# Nanobody designs against 6-carboxy-5,6,7,8-tetrahydropterin synthase

Target sequence: MSTTKSGVYELVQTVRFESARRLPRTPPSHPCHNVYGLAFYLDIHVEGRLDPATGWVFDFAEIDRAMKPLRDRIDHHYLNDIEGLDNPTSEVLVTWIWDHLKPALPGLTQLILKENDVSRVIYRG

Starting nanobody, numbered sequentially along the chain: QVQLVESGGGLVQPGGSLRLSCVASGFTDDNYLDNWFRQAPGKEREFVAGVFRLLGTTYYADSVKGRFTVSRDDAKNTVYLQMNSLKPEDTGVYYCKRDRVDTGEELWGQGTQVTVSS

This is the structural model for those sequences.
Amino acid sequence: MSTTKSGVYELVQTVRFESARRLPRTPPSHPCHNVYGLAFYLDIHVEGRLDPATGWVFDFAEIDRAMKPLRDRIDHHYLNDIEGLDNPTSEVLVTWIWDHLKPALPGLTQLILKENDVSRVIYRG
Amino acid sequence: QVQLVESGGGLVQPGGSLRLSCVASGFTDDNYLDNWFRQAPGKEREFVAGVFRLLGTTYYADSVKGRFTVSRDDAKNTVYLQMNSLKPEDTGVYYCKRDRVDTGEELWGQGTQVTVSS
């Protein structure tokens, strides 16, 4: 064995989208009980090894390409109209994204969904 | 400088129609939600219908789907709520609310009364 390390890497791509939602299971007086807009930041983690021909794991554009159909469904859309998102908490949303994204990105290891600078949901499947 | 003004409310018989208008002024971009809410006496405000200004995507509360339509006239900075097949339970004060999509910062109009009664 002439190599000292196999070179396993984790690539992280951040995708931003903006959606409208309501959280219907909160009390009627809760601020989130009625429709509001918000921005989400999603960190998409993919694991892989270097391709010796290129010197990279793979093109980050592949992550964007895999995410594009999902982003087209959720960005500037009302989440509660989407099948499986009738109660679209961050936990439900990140799980829904995982279930749709994992088949297109087999190396997917982690999603981090952020609604603000201080709180996030981490999901590993 | 920035404000929302509703108009078009009134008294109408069951089965009738009304068209509400919400005129926006003083805004600098299109990244907004324009939402209609209503409040019946003694109840909380509830969502009725809305539109994303940038992409034009519309969405509706279940209770009004098929009866109400949101539309817009970008030249007049106006969002409309066309209300058809009105029922007594549609009675209330109707408000427009504009949210910045990315921040959730919101602005409310003053409201317009809709009364559906025989």

All structures and binding effects described here are predicted by computation, not measured.

## Design 1

Asn35→Asp changes a CDR1 residue that grazes target Val35, and Leu55→Ile a CDR2 residue resting on target His76. The design is a poorer predicted binder than the parent sequence (the best so far, here the starting nanobody). It has no reliable pose, so neither replacement can be singled out.

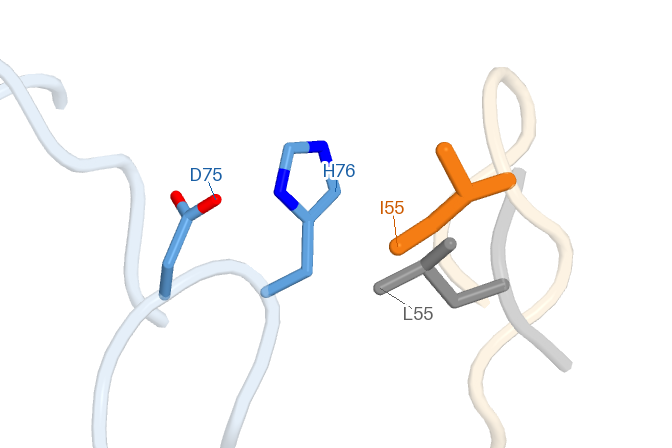
Leu55→Ile near target Asp75 and His76, with the old side chain gray, the new one orange and target residues blue. Here and below, any dashes link polar atoms that lie close in one sampled model; the text follows the consensus of the predictions, so the two can differ.

## Design 2

Phe52→Leu and Leu54→Phe both lie in CDR2. Phe52 sits against target Ser19, Ala20, His76 and His77, while Leu54 touches His76. Predicted binding weakens sharply, and the pose becomes uncertain. Leucine may cover this patch less well than a flat ring, or Phe54 may crowd it.

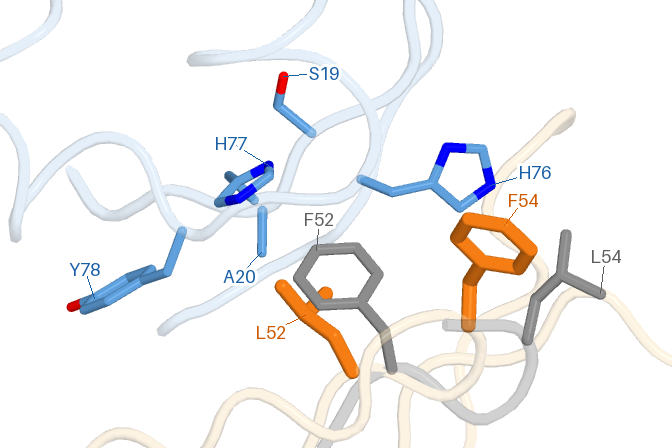
Phe52→Leu and Leu54→Phe beside target Ser19, Ala20, His76 and His77.

## Design 3

Phe52→Gly removes that ring's side chain altogether, while Gly104→Arg enlarges a CDR3 residue that brushes target Gly37. By the model, this design is far less likely to bind. No dependable pose emerges, plausibly because glycine leaves the histidine patch uncovered.

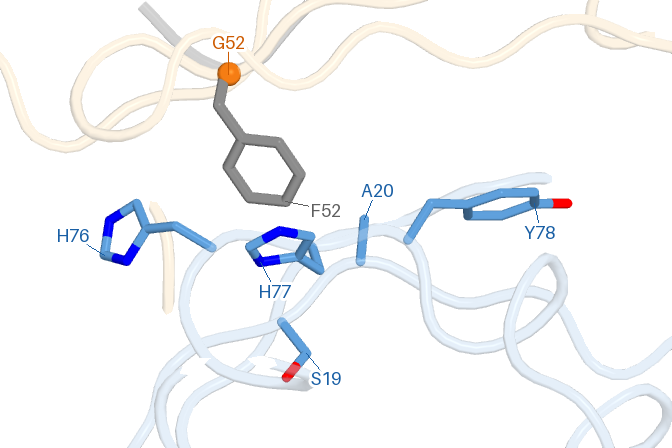
Phe52→Gly, laid onto the parent's pose, near target Ala20, His76 and His77.

## Design 4

Gly104→Arg returns with Asp99→Asn, at a CDR3 position in faint contact with target Tyr36 and Gly37. The pair is expected to enhance affinity greatly, and the design becomes the parent sequence.

Asn99 hydrogen-bonds to the target's Gly37 backbone, something an amide can do as a donor and a charged carboxylate cannot. Arg104 lies along target Tyr36 and Leu38 and forms both a salt bridge and a backbone hydrogen bond with Glu115. These gains probably outweigh its proximity to the target's positive Arg21, though the two replacements share the credit.

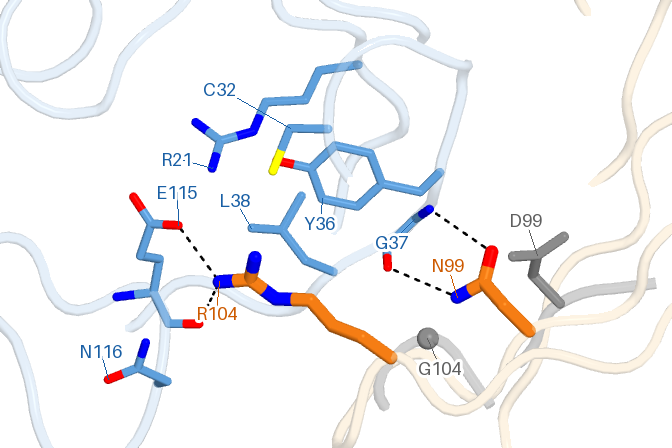
Gly104→Arg and Asp99→Asn among target Arg21, Tyr36, Gly37, Leu38 and Glu115.

## Design 5

Leu33→Ile alters a CDR1 contact with target Gly37, and Asn99→Asp restores the acid in place of the amide bonded to that glycine. The combination is predicted to weaken binding. Ile33 only skims the target, Asp99 rests on target Tyr36 without the hydrogen bond, and Arg104 loses its bond to the Glu115 backbone. Those missing bonds may explain the decline.

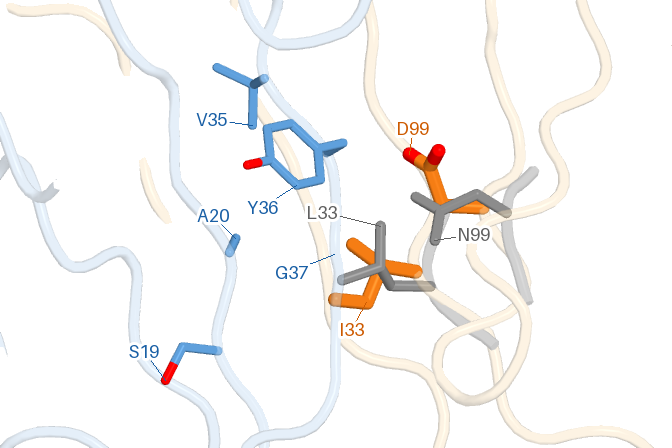
Asn99→Asp and Leu33→Ile near target Ala20, Tyr36 and Gly37.

## Design 6

Asn99→Arg and Val101→Arg add two positive charges to CDR3. Asn99 bonds to target Gly37, while Val101 touches target Glu18, Leu38 and Ala39 and pairs with the Ala39 backbone. The result is a much poorer predicted binder, with no trustworthy pose. Two long, charged side chains may not fit where the chains run so close.

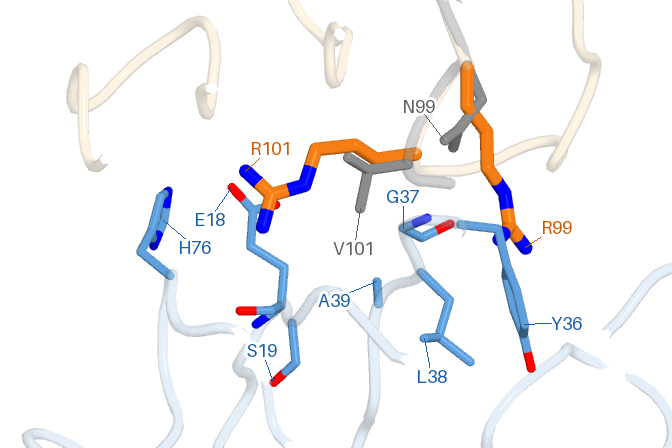
Val101→Arg and Asn99→Arg, laid onto the parent's pose, near target Glu18, Gly37 and Ala39.

## Design 7

Phe52→Thr and Leu55→Phe change two binder residues that contact target His76. Expected affinity drops steeply, and the model finds no convincing pose. A ring at position 55 apparently cannot make up for one lost at 52.

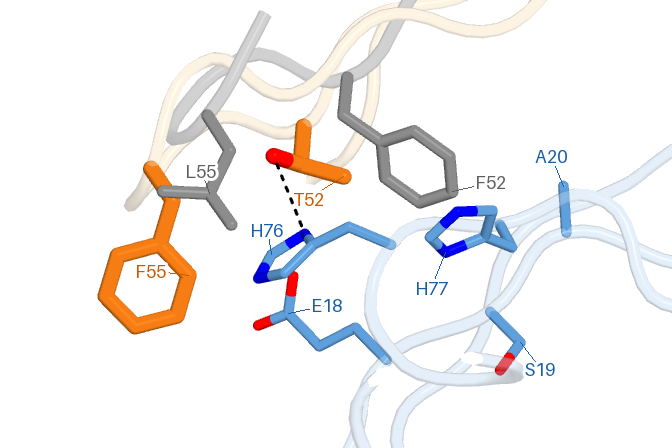
Phe52→Thr and Leu55→Phe beside target Ala20, His76 and His77.

## Design 8

This design combines Asn31→Ser, Val101→Met and Glu106→Pro. Asn31 hydrogen-bonds to target Glu18, Val101 lies against Glu18, Leu38 and Ala39, and Glu106 has no stable partner. Binding becomes far less likely in the model, and the pose is unresolved. Proline could distort CDR3, but it is not tested alone.

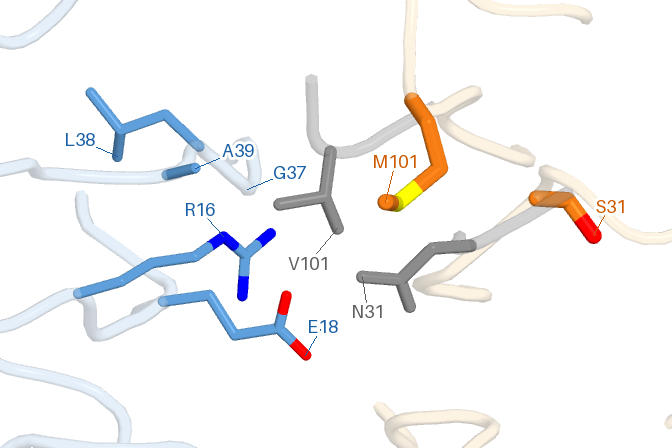
Val101→Met and Asn31→Ser, laid onto the parent's pose, near target Glu18, Leu38 and Ala39.

## Design 9

Tyr59→Asp replaces a CDR2 ring touching target Ala20 and Tyr78, and Lys97→Thr shortens a CDR3 residue bonded to the target's Val35 backbone. Together they are expected to reduce affinity severely. No reliable pose remains, perhaps because aspartate lacks the ring's surface and threonine lacks lysine's reach.

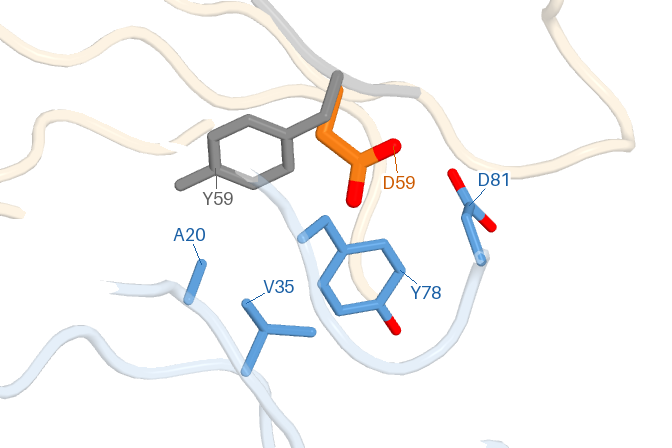
Tyr59→Asp, laid onto the parent's pose, near target Ala20, Tyr78 and Asp81.

## Design 10

Asn35→Arg and Leu55→Phe enlarge binder residues that graze target Val35 and rest on His76, respectively. This is a far poorer predicted binder. Crowding at either site is possible, but the pose is too uncertain to say.

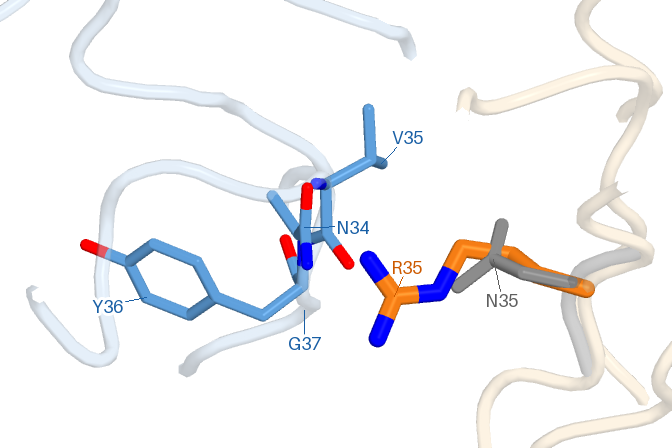
Asn35→Arg, laid onto the parent's pose, beside target Asn34, Val35 and Tyr36.

## Design 11

Leu33→Tyr, Phe52→Thr and Leu54→Val come together. Leu33 meets target Gly37, Phe52 covers the histidine patch, and Leu54 lightly touches Glu18 and His76. The model rates binding as much less likely and settles on no clear pose. Losing Phe52 is again a suspect, as is tyrosine's bulk.

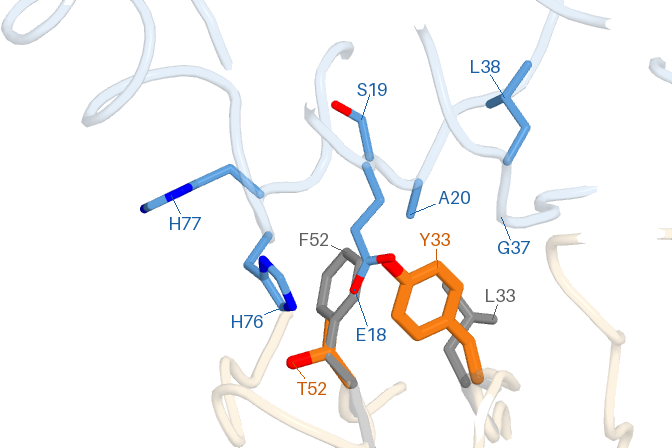
Phe52→Thr and Leu33→Tyr, laid onto the parent's pose, near target Ala20, Gly37 and His76.

## Design 12

Phe52→Leu and Leu55→Phe swap the two binder side chains over target His76. The swap is predicted to weaken binding greatly and leaves the pose in doubt. Composition is unchanged, which suggests that the ring's placement matters more than overall hydrophobicity.

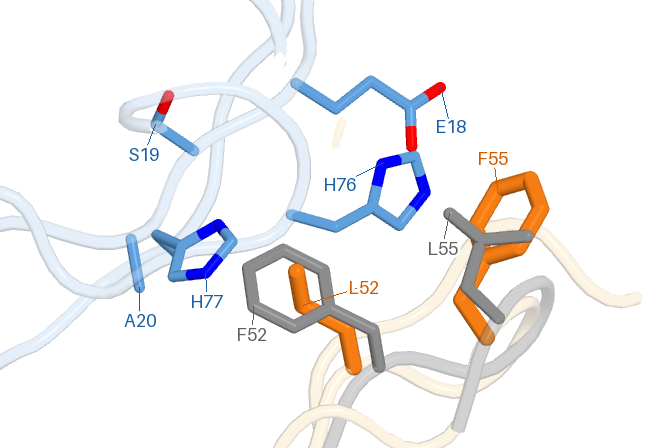
Phe52→Leu and Leu55→Phe near target Ser19, Ala20, His76 and His77.

## Design 13

Phe52→Thr and Leu55→Val shrink the binder's contacts with target His76, while Arg104→Lys changes the partner of target Glu115. Expected affinity falls a long way.

Thr52 bonds to the His76 backbone but gives up Ser19, Ala20 and His77, and Val55 still touches His76. Lys104 keeps the salt bridge but loses Tyr36 and the backbone bond. Binder Lys65 also loses its salt bridge to target Asp81. Retaining the charge seems insufficient when so much contact disappears.

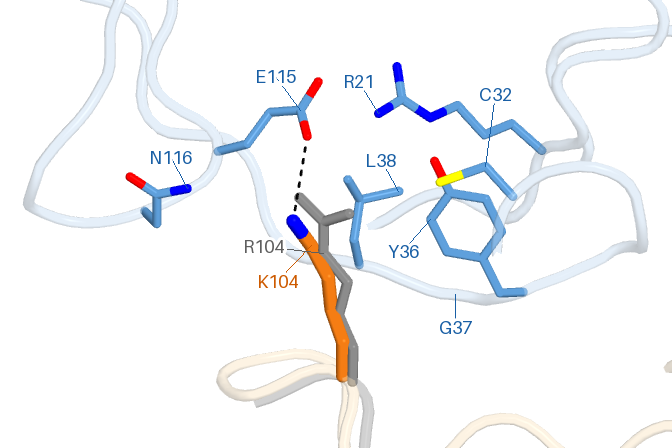
Arg104→Lys among target Tyr36, Leu38 and Glu115.

## Design 14

Asn31→Ser and Val101→Met, both at contacts with target Glu18, are now joined by Leu55→Ser over His76. The design is a better predicted binder, and all three replacements pass into the parent sequence.

Ser31 preserves the hydrogen bond to Glu18. Ser55 adds one to His76, whose polar ring suits a hydroxyl partner. Met101 reaches target Gly37 and keeps the Ala39 backbone pairing. The new bond may help, though no replacement is isolated. Since design 8 also carries Ser31 and Met101, its proline looks more suspect.

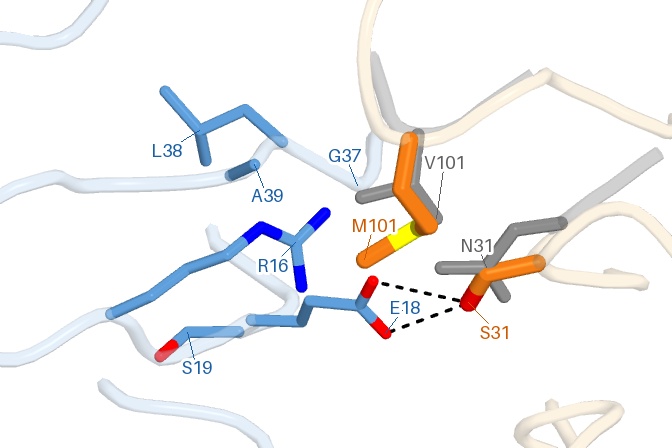
Val101→Met and Asn31→Ser near target Glu18, Gly37, Leu38 and Ala39.

## Design 15

Asp29→Ser and Arg53→Pro change binder residues with no lasting contacts, while Leu33→Ile changes one touching target Ala20, Tyr36 and Gly37. Predicted binding is essentially unchanged, so the parent sequence stays. Ser29 remains free, Pro53 brushes His76, and Ile33 keeps only Gly37. Ser31 loses its bond to target Glu18, which suggests that this bond is dispensable.

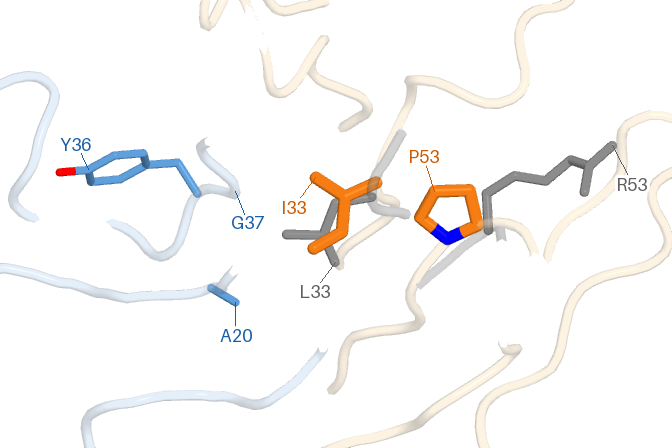
Leu33→Ile and Arg53→Pro, with target Ala20, Tyr36 and Gly37.

## Design 16

Ser31→Gly removes the hydroxyl bonded to target Glu18, and Asn35→Glu puts an acid at the slight contact with target Val35. The design is far less likely to bind, by the model, and has no credible pose. Every charged residue tried at binder position 35 accompanies a decline, so charge may be unwelcome there, although each comes with another replacement.

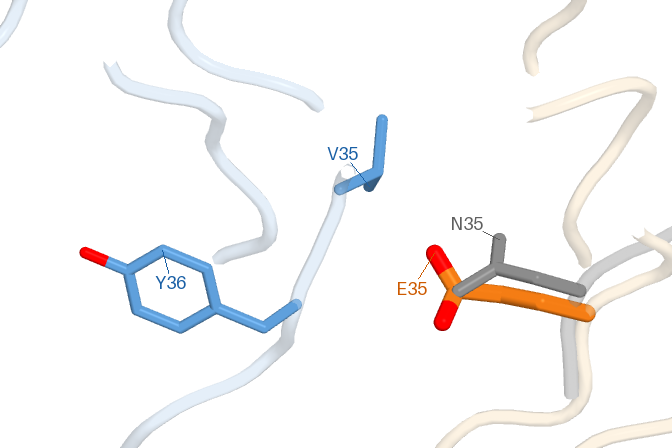
Asn35→Glu beside target Val35 and Tyr36.

## Design 17

Leu33→Ile and Arg53→Pro return with Leu54→Arg. Leu33 touches target Ala20, Tyr36 and Gly37, Arg53 has no regular partner, and Leu54 only grazes His76. The set is predicted to strengthen binding and is carried forward.

Ile33 and Pro53 behave as in design 15, and Ser31 again loses its bond. Arg54 now forms a salt bridge with target Glu18, despite the like charge of nearby Arg16. This bridge is the likeliest source of the gain, although the two designs also differ at position 29.

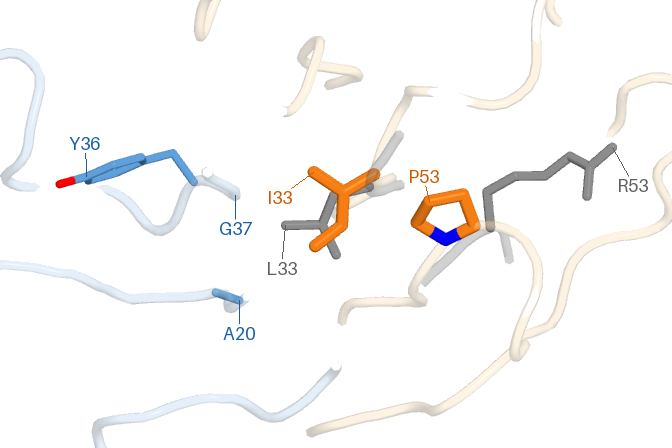
Leu33→Ile and Arg53→Pro, with target Ala20, Tyr36 and Gly37.

## The final design

Design 17 is the best overall, a far better predicted binder than the starting nanobody, with a confidently modelled interface.

Final sequence: QVQLVESGGGLVQPGGSLRLSCVASGFTDDSYIDNWFRQAPGKEREFVAGVFPRSGTTYYADSVKGRFTVSRDDAKNTVYLQMNSLKPEDTGVYYCKRNRMDTREELWGQGTQVTVSS

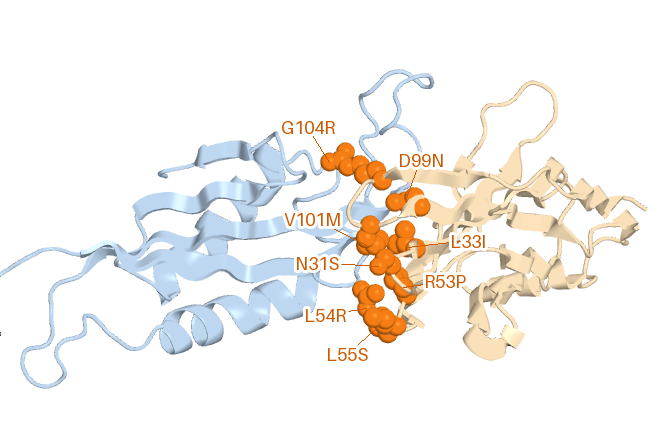
The final complex, with the target pale blue, the binder pale orange and side chains that differ from the start as orange spheres.

## What the predictions favor

The target's Ser19, Ala20, His76 and His77 appear to want an aromatic ring at binder position 52, as every design lacking Phe52 fares much worse. Around it, the predictions favor a small hydroxyl at 55 for His76, arginine at 54 for Glu18, and the retained Tyr59 against Ala20 and Tyr78.

The target's stretch from Val35 to Ala39 offers backbone hydrogen bonds, met by the binder's Lys97, the neutral amide of Asn99 and the backbone of hydrophobic Met101. Arginine at 104 both covers target Tyr36 and engages Glu115. In the framework, Phe37 and Phe47 rest on target Val35, and Lys65 pairs with target Asp81.

The predictions argue against charge at binder positions 35 and 99, arginine at 101, phenylalanine at 55 and proline at 106. These cautions are tentative, because each replacement is tested only alongside others.